# Antibody substitutions against a ParE-like toxin domain

A glutamate at the end of a helix stands out in this site, within reach of two heavy-chain loops of the starting antibody Fv. It belongs to the target, a ParE-like toxin domain-containing protein from a bacterial type II toxin-antitoxin system. All structures and binding outcomes here are computed predictions, with no measurements behind them.

Target sequence: MIVKQSGIFSRRVKKLHPAEKQALDDVVKVIIEDPAIGELKVGDLTGVQVYKYKHKAQQNLLAYRFVEEELILTLLALGSHENFYRDLKKQ

Starting design: VH: QVQLVQSGAEVKKPGASVKVSCKAFGYTFDYGSIHWVRQAPGQGLEWVGWIQPLRDETRYAQKFQGRVTMTRDTSISTAYMELSRLRSDDTAVYYCARFTFRGGRLDVSWGQGTMVTVSS VL: DIQMTQSPSSVSASVGDRVTIACQASQYISDELNWYQQRPGKAPQLLIYKASSLQSGVPSRFSGSGSGTDFTLTINSLQPEDFATYYCQQYYNQVFTFGGGTKLEIK

Predicted complex (target, then binder):
């Protein structure tokens, strides 16, 4: 499986503390094992999945796209509710 | 490859609890979700819920909210499902299953099933 | 939770027949639907995932179609080993639901 990152995702990850990066890495491994785990979005976000996870009582949203035929997982956005959907729609 | 081995059959009285175990043999217990599915004699399949072992995250079918608890012990690659306040209509074979995407396909591994009988 | 209505509950058919099994979701589920075959005393086995993708090792006489709320499993040229119970299962938004099953019996 090929894992790619959007520019928005990469910039957000650079701002994470080490413990947050470790939690994200673990979540990405979960998604690699089960790409269907995220909620499939509709409308103008068709083809995007969103996985919600907790880290030290904070809720995080991770948006990704999985192209099954090509085995490509693209990490699109990471963040809180309002900023997350705004960033995701810019892509 | 993941293999799932479940604990043995159980006989319980109404009002008791049962805890079924599911031991995984394989690559990445921590990263794969474990689902629990039951089947009453002569009846269809019924999803109970899932646990993500690494994140200790759970989701339960609405029918089982408040009666089911799913846990795990990552040090021994084992998931557990506990069902409380048992009734006779909880009599079923309880399966654990792992759904993973590997090699360009969905891979589903099932445990052998655990018969739970609830009778007075 | 999303309800899955599967029909018929049973069907009698002969070897060589074409059999169609329907599954309807109570709300939109995109293409996030699996089909399983179950023989008596055995755990279910995956036939089709994502509505129409054939699992490795499953004969091409099995096919699936549909999206949204209405889905179909078709078995072309029924074989003796196909007499089993079939289940649809949705996995939309991390909550699974099975259909009630269709028992396929030899006529």
């Amino acid at each position: 499986m090929i894992v790619k990152q959007s520019g928005i995702f990469s910039r957000r990850v650079k701002k994470l503390h080490p413990a947050e990066k470790q939690a994200l890495d673990d979540v990405v491994k979960v998604i690699i094992e089960d790409p269907a785990i995220g909620e499939l979005k509709v409308g103008d976000l068709t083809g995007v999945q969103v996985y919600k996870y907790k880290h030290k009582a904070q809720q995080n949203l991770l948006a990704y796209r999985f192209v099954e035929e090509e085995l490509i997982l693209t990490l699109l956005a990471l963040g809180s509710h309002e900023n997350f959907y705004r960033d995701l729609k810019k892509q | 490859q993941v293999q799932l081995v479940q604990s043995g059959a159980e006989v319980k009285k109404p009002g008791a609890s049962v805890k079924v175990s599911c031991k995984a043999f394989g690559y990445t217990f921590d990263y794969g979700s474990i689902h629990w599915v039951r089947q009453a004699p002569g009846q269809g399949l019924e999803w109970v819920g899932w646990i993500q072992p690494l994140r200790d995250e759970t989701r339960y079918a609405q029918k089982f909210q408040g009666r089911v608890t799913m846990t795990r012990d990552t040090s021994i690659s084992t998931a557990y499902m506990e069902l409380s306040r048992l009734r006779s209509d909880d009599t079923a074979v309880y399966y654990c299953a792992r759904f993973t995407f590997r090699g360009g396909r969905l891979d589903v591994s099932w445990g052998q099933g655990t018969m739970v009988t609830v009778s007075s | 939770d999303i309800q899955m209505t599967q029909s018929p509950s049973s069907v009698s058919a002969s070897v060589g027949d074409r059999v169609t099994i329907a599954c309807q979701a109570s709300q939109y589920i995109s293409d996030e639907l699996n089909w399983y075959q179950q023989r008596p005393g055995k755990a279910p086995q995956l036939l089709i995932y994502k509505a129409s993708s054939l699992q490795s090792g499953v004969p091409s006489r099995f096919s699936g179609s549909g999206s949204g709320t209405d889905f179909t499993l078709t078995i072309n040229s029924l074989q003796p080993e196909d007499f089993a119970t079939y289940y649809c299962q949705q996995y939309y938004n991390q909550v699974f639901t099975f259909g009630g099953g269709t028992k396929l019996e030899i006529k």

HC and LC mark the antibody's heavy and light chains, and residues without either label belong to the target. Numbering runs sequentially along each chain.

## 1. HC R55G

Introduce HC R55G and what you get is a large decline in predicted binding. In the starting design, this CDR-H2 arginine lies against V27 and hydrogen-bonds to the K54 backbone. With glycine, the complex cannot be modelled reliably, perhaps because the loop needs a side chain here. The starting design stays.

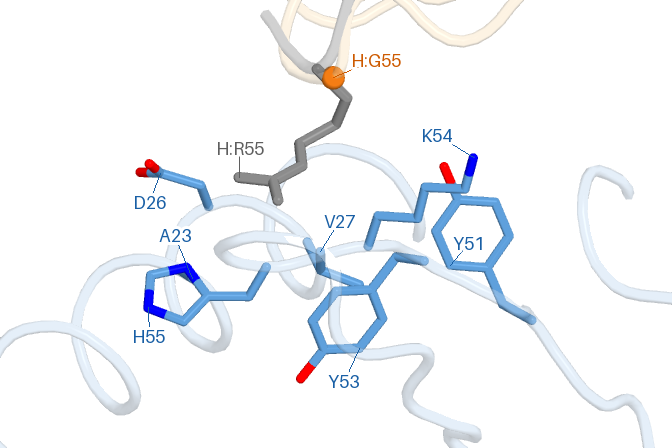
HC R55G laid onto the earlier pose, with the old residue gray, the new one orange and target residues, including V27, Y53 and K54, blue. Only one of the repeated predictions is pictured each time, with dashes for its possible hydrogen bonds; a bond that most other predictions lack is treated as absent in the text.

## 2. HC R55P and LC K50R

Let's talk about HC R55P with LC K50R. The pair badly hurts predicted binding and is dropped. It replaces both the arginine that reaches V27 and K54 and the CDR-L2 lysine that forms a salt bridge with E68. Proline may distort CDR-H2, but no dependable structure emerges to show which substitution is responsible.

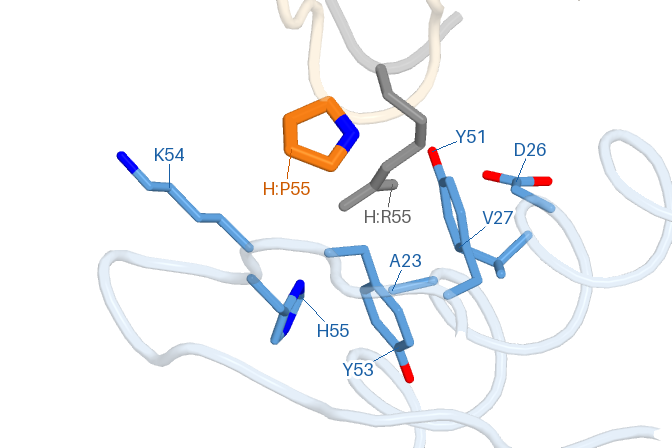
HC R55P laid onto the earlier pose, near V27, Y53 and K54.

## 3. HC Q52E and LC F96Y

HC Q52E with LC F96Y seems to diminish predicted affinity sharply, so neither is kept. The CDR-H2 glutamine rests on V30, while LC F96 has no lasting target contact. A charge beside the nonpolar valine could be costly, though the variant's placement is too uncertain to confirm this.

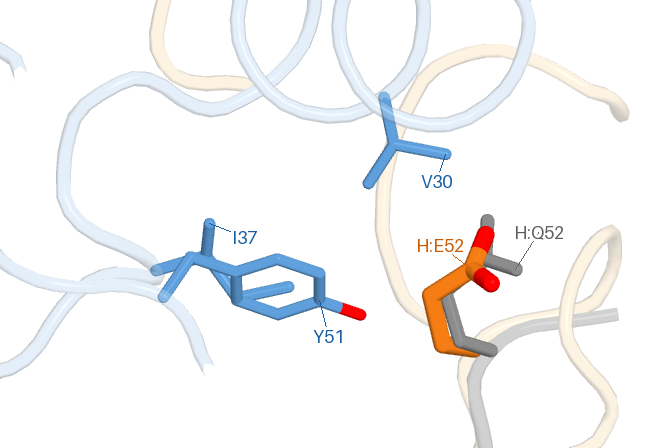
HC Q52E laid onto the earlier pose, near V30, I37 and Y51.

## 4. HC F99R and LC S53N

Introduce HC F99R with LC S53N and predicted binding improves. The CDR-H3 phenylalanine only grazes E33, whereas arginine lies along D34 and forms a salt bridge with it. LC position 53 loses a faint contact with E68, and HC Y31 leaves V30. Charge pairing with this acidic stretch is the likeliest explanation, although the arginine is not introduced alone. Both substitutions carry forward.

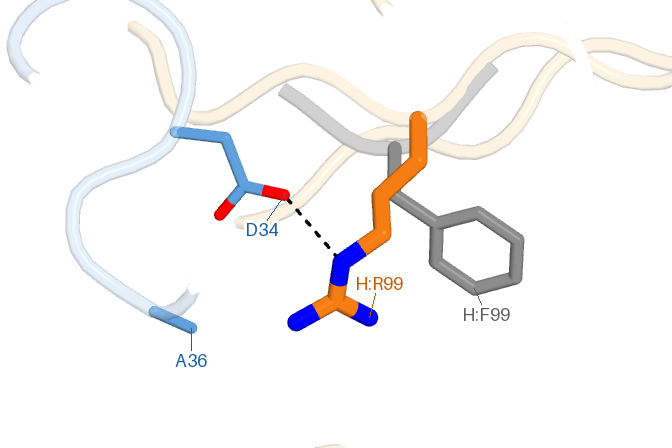
HC F99R beside D34 and A36.

## 5. HC R55M and LC E32K

Consider HC R55M with LC E32K. Together they help predicted binding, and both are kept. Methionine gives up the hydrogen bond to the K54 backbone and settles against V27 and Y53, which suit a nonpolar side chain. In CDR-L1, the glutamate's contact with L40 gives way to a lysine just brushing E68. Elsewhere, HC W50 meets I37, HC E57 leans on Y51 and LC K50 closes on E68, so the gain may have several sources.

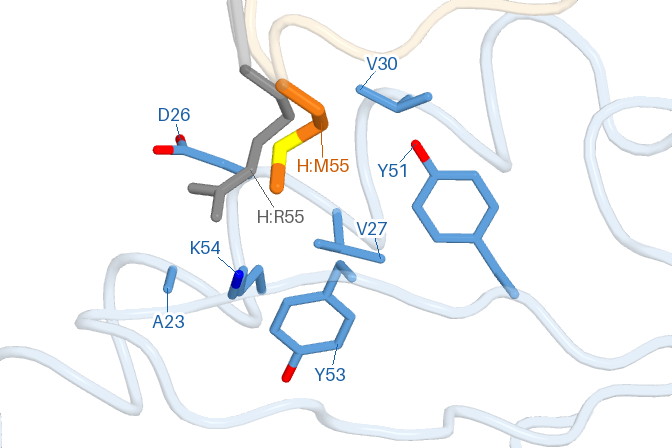
HC R55M among V27, Y51, Y53 and K54.

## 6. LC N93W

LC N93W seems to diminish predicted affinity and is set aside. The CDR-L3 asparagine touches L40 and hydrogen-bonds to its backbone. Tryptophan covers L40 and V42 but loses that bond, suggesting that extra nonpolar surface does not repay a well-placed polar contact here.

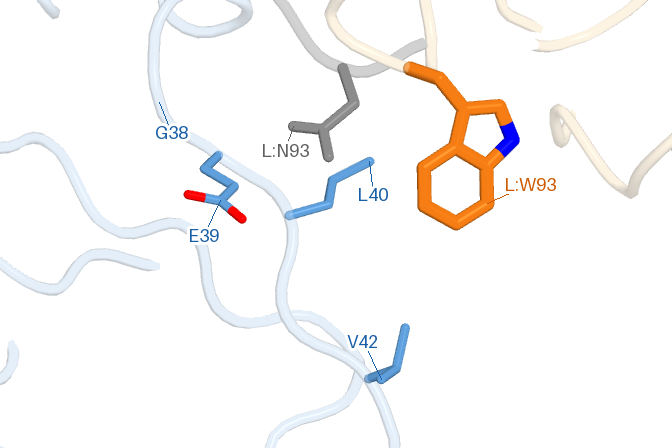
LC N93W beside E39, L40 and V42.

## 7. HC M55T

Introduce HC M55T and what you get is an improvement in predicted binding. Threonine gives up methionine's contact with V27, keeps Y53, and both touches and hydrogen-bonds to Y51. HC R102 also moves against E33. A short side chain bearing a hydroxyl and a methyl appears to fit these tyrosines well, and it joins the best design so far.

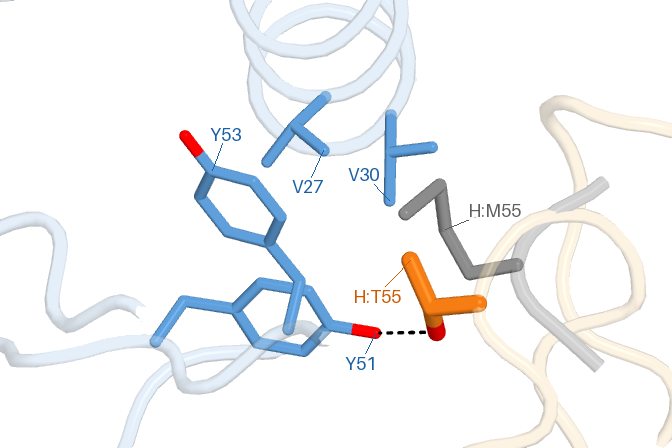
HC M55T beside V27, Y51 and Y53.

## 8. HC Q52M and LC N93M

Let's talk about HC Q52M with LC N93M. The pair greatly hurts predicted binding and is discarded. HC M52 keeps the contact with V30 and adds I37, but LC M93 loses the bond to the L40 backbone and only skims L40 and V42. HC E57 also eases off Y51, and HC R102 off E33. The missing hydrogen bond echoes variant 6, though either methionine could contribute.

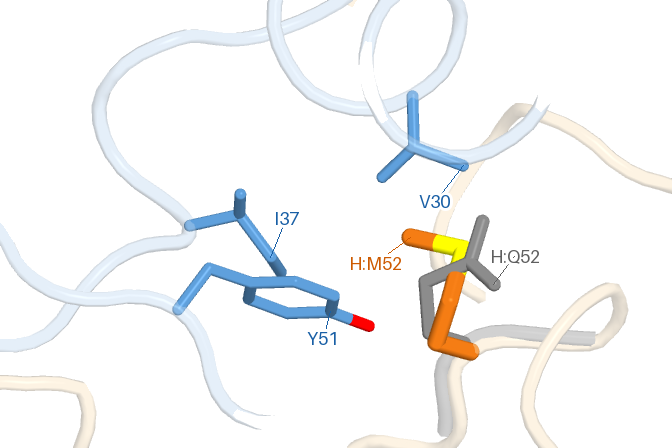
HC Q52M beside V30, I37 and Y51.

## 9. HC R99Y

HC R99Y seems to lower predicted affinity, so arginine stays. Tyrosine cannot form the salt bridge with D34 and finds no stable partner. HC F101 draws away from D34 and HC R102 from E33, although HC Q52 gains I37. This single substitution supports the idea that a positive charge serves better here than an aromatic ring.

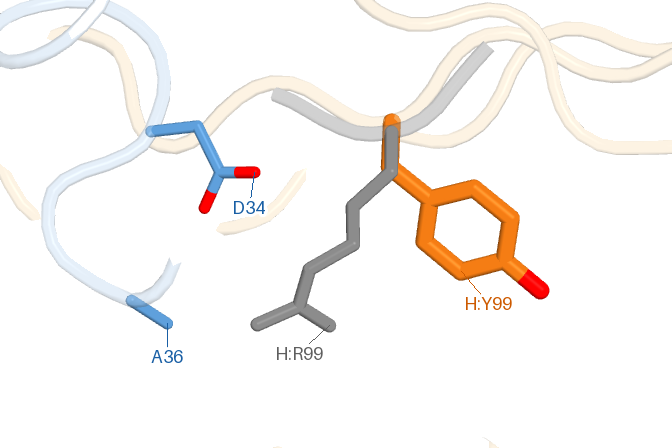
HC R99Y beside D34 and A36.

## 10. HC D56G and HC R102K

Introduce HC D56G with HC R102K and there is no real shift in predicted binding. HC position 56 has no persistent target contact either way. The lysine loses the arginine's close fit and salt bridge with E33, and HC F101 leaves D34. The contacts do not explain why this costs so little. The best design so far is unchanged.

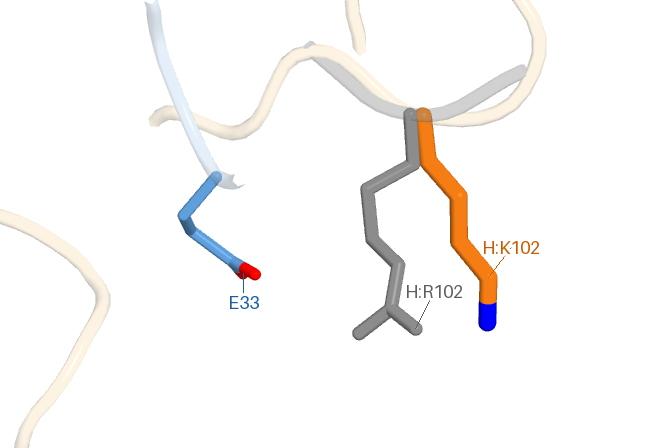
HC R102K beside E33.

## 11. HC R98K and LC K50N

Take HC R98K with LC K50N. The combination hurts predicted binding and is not kept. HC K98 preserves the salt bridge with E33, though HC T100 and HC R102 lose hold of that residue. LC N50 still touches E68 but lacks the lysine's salt bridges with E68 and E69, and LC D31 now sits near the like-charged E69. Poorer charge matching plausibly outweighs a new hydrogen bond from LC Y91 to E68.

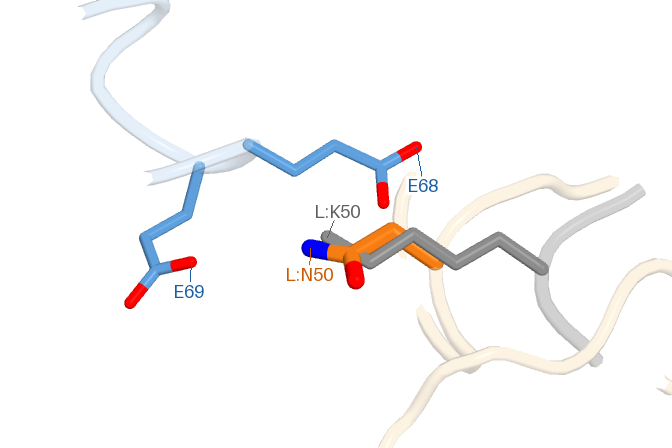
LC K50N beside E68 and E69.

## 12. HC Y31Q and HC L54H

HC Y31Q with HC L54H seems to diminish predicted affinity greatly, and both are dropped. The CDR-H1 tyrosine hydrogen-bonds to D26 and spans D26, K29 and V30, while the leucine covers D26, V27 and V30. Glutamine instead meets E33, and histidine takes over the bond to D26 and touches K29. The antibody shifts, separating HC T55 and HC E57 from Y51. Losing nonpolar cover on the helix valines may be what unseats it.

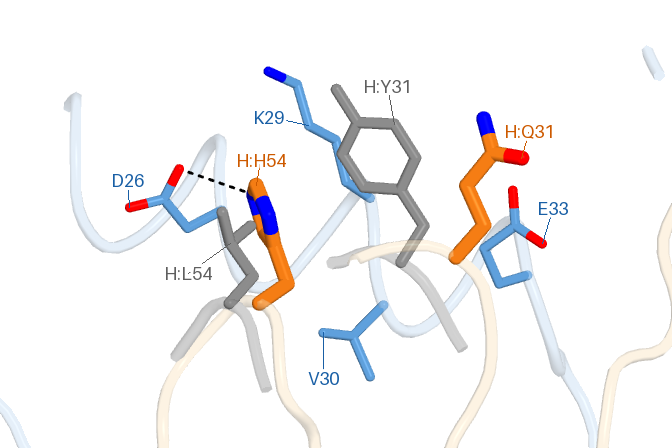
HC L54H and HC Y31Q near D26, K29, V30 and E33, with the old binder laid onto the new pose.

## 13. HC D30I and LC N93Y

Introduce HC D30I with LC N93Y and what you get is a steep decline in predicted binding. HC position 30 hardly reaches V30 with either side chain. LC Y93 stays against L40 without the backbone hydrogen bond, and CDR-H3 loses contacts with E33 and D34. New CDR-L3 contacts with A36 apparently cannot compensate. The blame cannot be divided between the substitutions, and neither is kept.

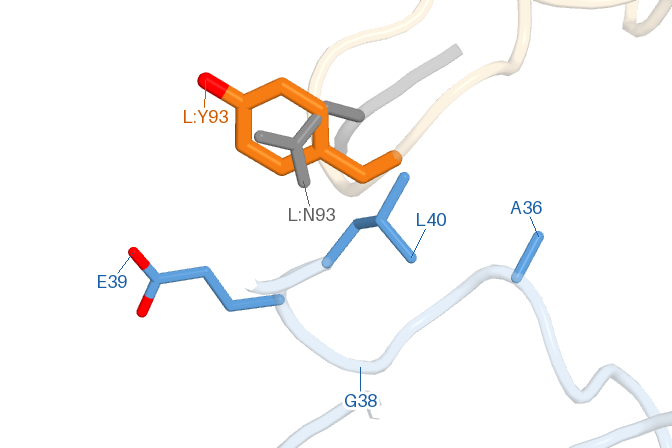
LC N93Y beside A36, E39 and L40.

## 14. HC G32H and HC E57L

Let's talk about HC G32H with HC E57L. The pair helps predicted binding and carries forward. Where glycine scarcely meets E33, histidine rests against it and forms a hydrogen bond. Leucine keeps the glutamate's contact with Y51, offering the ring an uncharged surface, and HC Q52 gains I37. These changes seem to outweigh the lost HC R98 salt bridge with E33 and the contacts lost by HC T100 with E33 and HC F101 with P35. Either substitution could supply the gain.

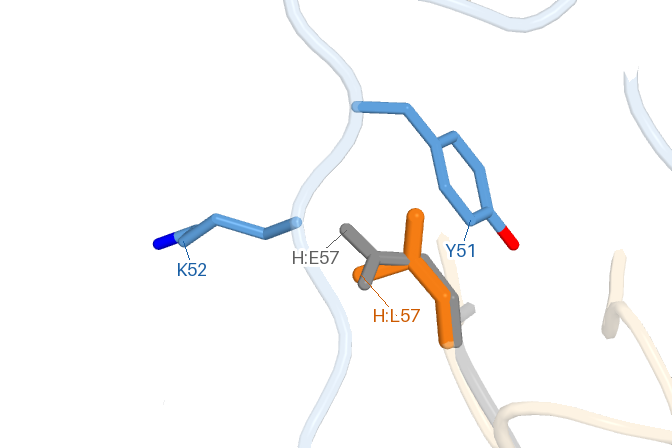
HC E57L beside Y51 and K52.

## 15. HC F101G

HC F101G seems to weaken predicted affinity, so phenylalanine stays. The main-chain hydrogen bond with E33 survives, but the contact with D34 goes. HC H32 also loses its bond to E33, while HC T100 gains one to that residue's backbone. The ring probably both supplies contact surface and steadies CDR-H3.

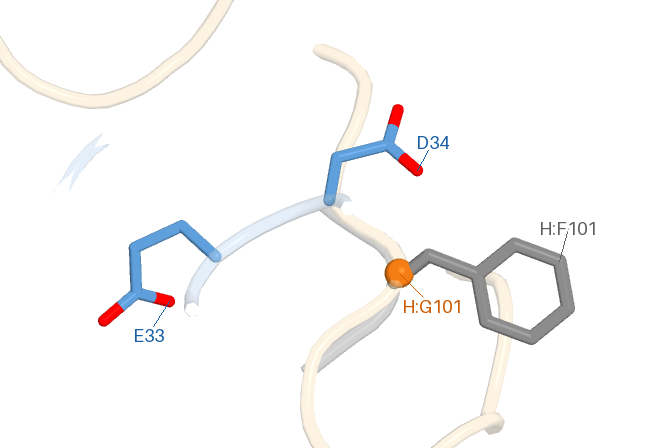
HC F101G beside E33 and D34.

## 16. LC Y92G

Introduce LC Y92G and predicted binding falls sharply. Tyrosine lies against L40, which glycine can only graze. The neighbouring LC N93 loses its bond to the L40 backbone, and heavy-chain contacts with I37 and V27 disappear too. The ring may brace CDR-L3 and help seat the whole antibody, and it is retained.

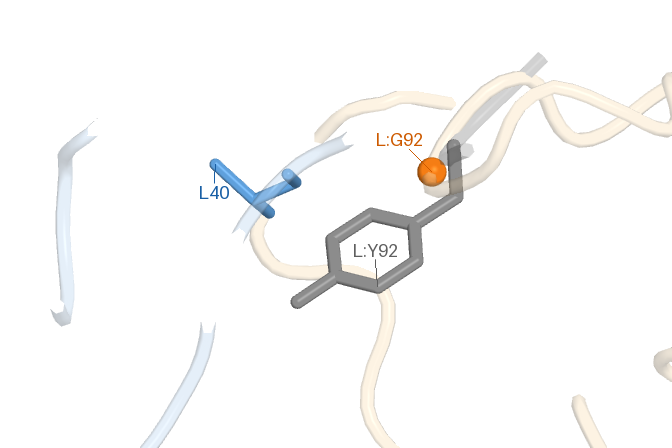
LC Y92G beside L40.

## 17. HC F101G and HC G103A

Consider HC F101G with HC G103A. The pair severely hurts predicted binding and is rejected. HC G101 now loses the main-chain bond with E33 and only skims E33 and D34. Alanine gives up the faint contacts of HC G103 with M1 and L71. The drop exceeds that of HC F101G alone, suggesting that in this setting the added methyl disturbs the loop's shape.

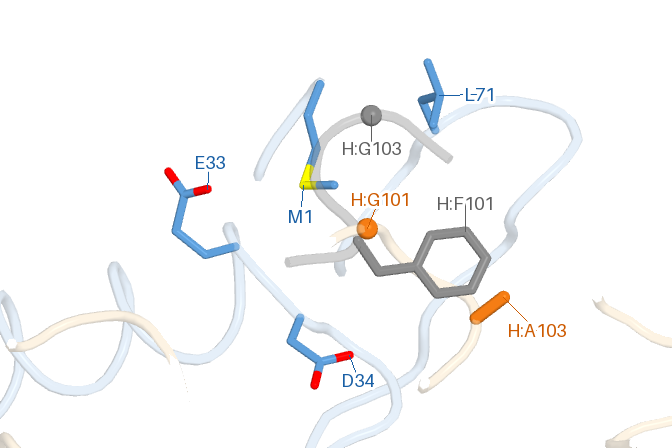
HC F101G and HC G103A near M1, E33, D34 and L71.

## 18. HC H32G and HC L54K

HC H32G with HC L54K seems to diminish predicted affinity, and neither is kept. Glycine forfeits the histidine's hydrogen bond to E33. Lysine keeps V30 and forms a salt bridge with D26, but leaves V27. HC R98 regains its bridge with E33, while HC R102 loses its main-chain bond there and HC T55 leaves Y53. The added charge pairs apparently do not make up for the looser fit.

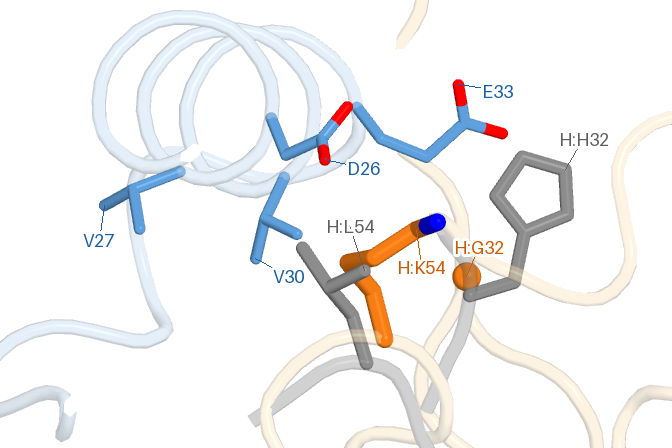
HC L54K and HC H32G near D26, V27, V30 and E33.

## The best design and what the target favors

Variant 14 is the best overall, with far better predicted binding than the start. It carries HC G32H, HC R55T, HC E57L, HC F99R, LC E32K and LC S53N, and its interface is modelled with confidence.

Final design: VH: QVQLVQSGAEVKKPGASVKVSCKAFGYTFDYHSIHWVRQAPGQGLEWVGWIQPLTDLTRYAQKFQGRVTMTRDTSISTAYMELSRLRSDDTAVYYCARRTFRGGRLDVSWGQGTMVTVSS VL: DIQMTQSPSSVSASVGDRVTIACQASQYISDKLNWYQQRPGKAPQLLIYKASNLQSGVPSRFSGSGSGTDFTLTINSLQPEDFATYYCQQYYNQVFTFGGGTKLEIK

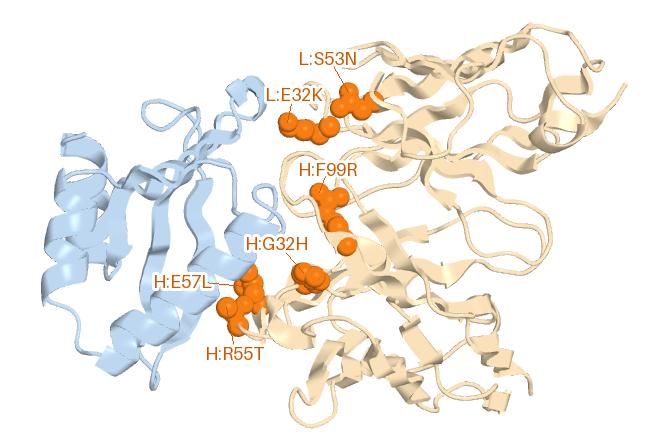
The whole final complex, with the target pale blue, the binder pale orange and side chains that differ from the start as orange spheres.

Along the target's helix and the nearby strand, the predictions favor close-fitting, uncharged side chains. HC Y31 covers D26 and K29, and HC L54 covers V27 and V30, with HC Q52 and HC W50 reaching I37. At Y51, they favor a small hydrogen-bonding residue, HC T55, alongside the nonpolar HC L57.

Around the acidic residues, they favor hydrogen-bond donors and positive charge. HC H32 and the backbones of HC F101 and HC R102 hold E33, HC R99 pairs with D34, and LC K32 and LC K50 pair with E68. Not every salt bridge appears essential, as variant 10 suggests for HC R102. At L40, the preference is for the aromatic LC Y92 beside the compact, polar LC N93.

The predictions argue against glycine at HC 55, HC 101 or LC 92, an aromatic ring at HC 99, and bulky residues at LC 93 that sacrifice the backbone bond. Proline at HC 55, glutamate or methionine at HC 52, polar residues at HC 54, loss of charge at LC 50 and alanine at HC 103 also look unfavorable, though each appears only alongside another substitution.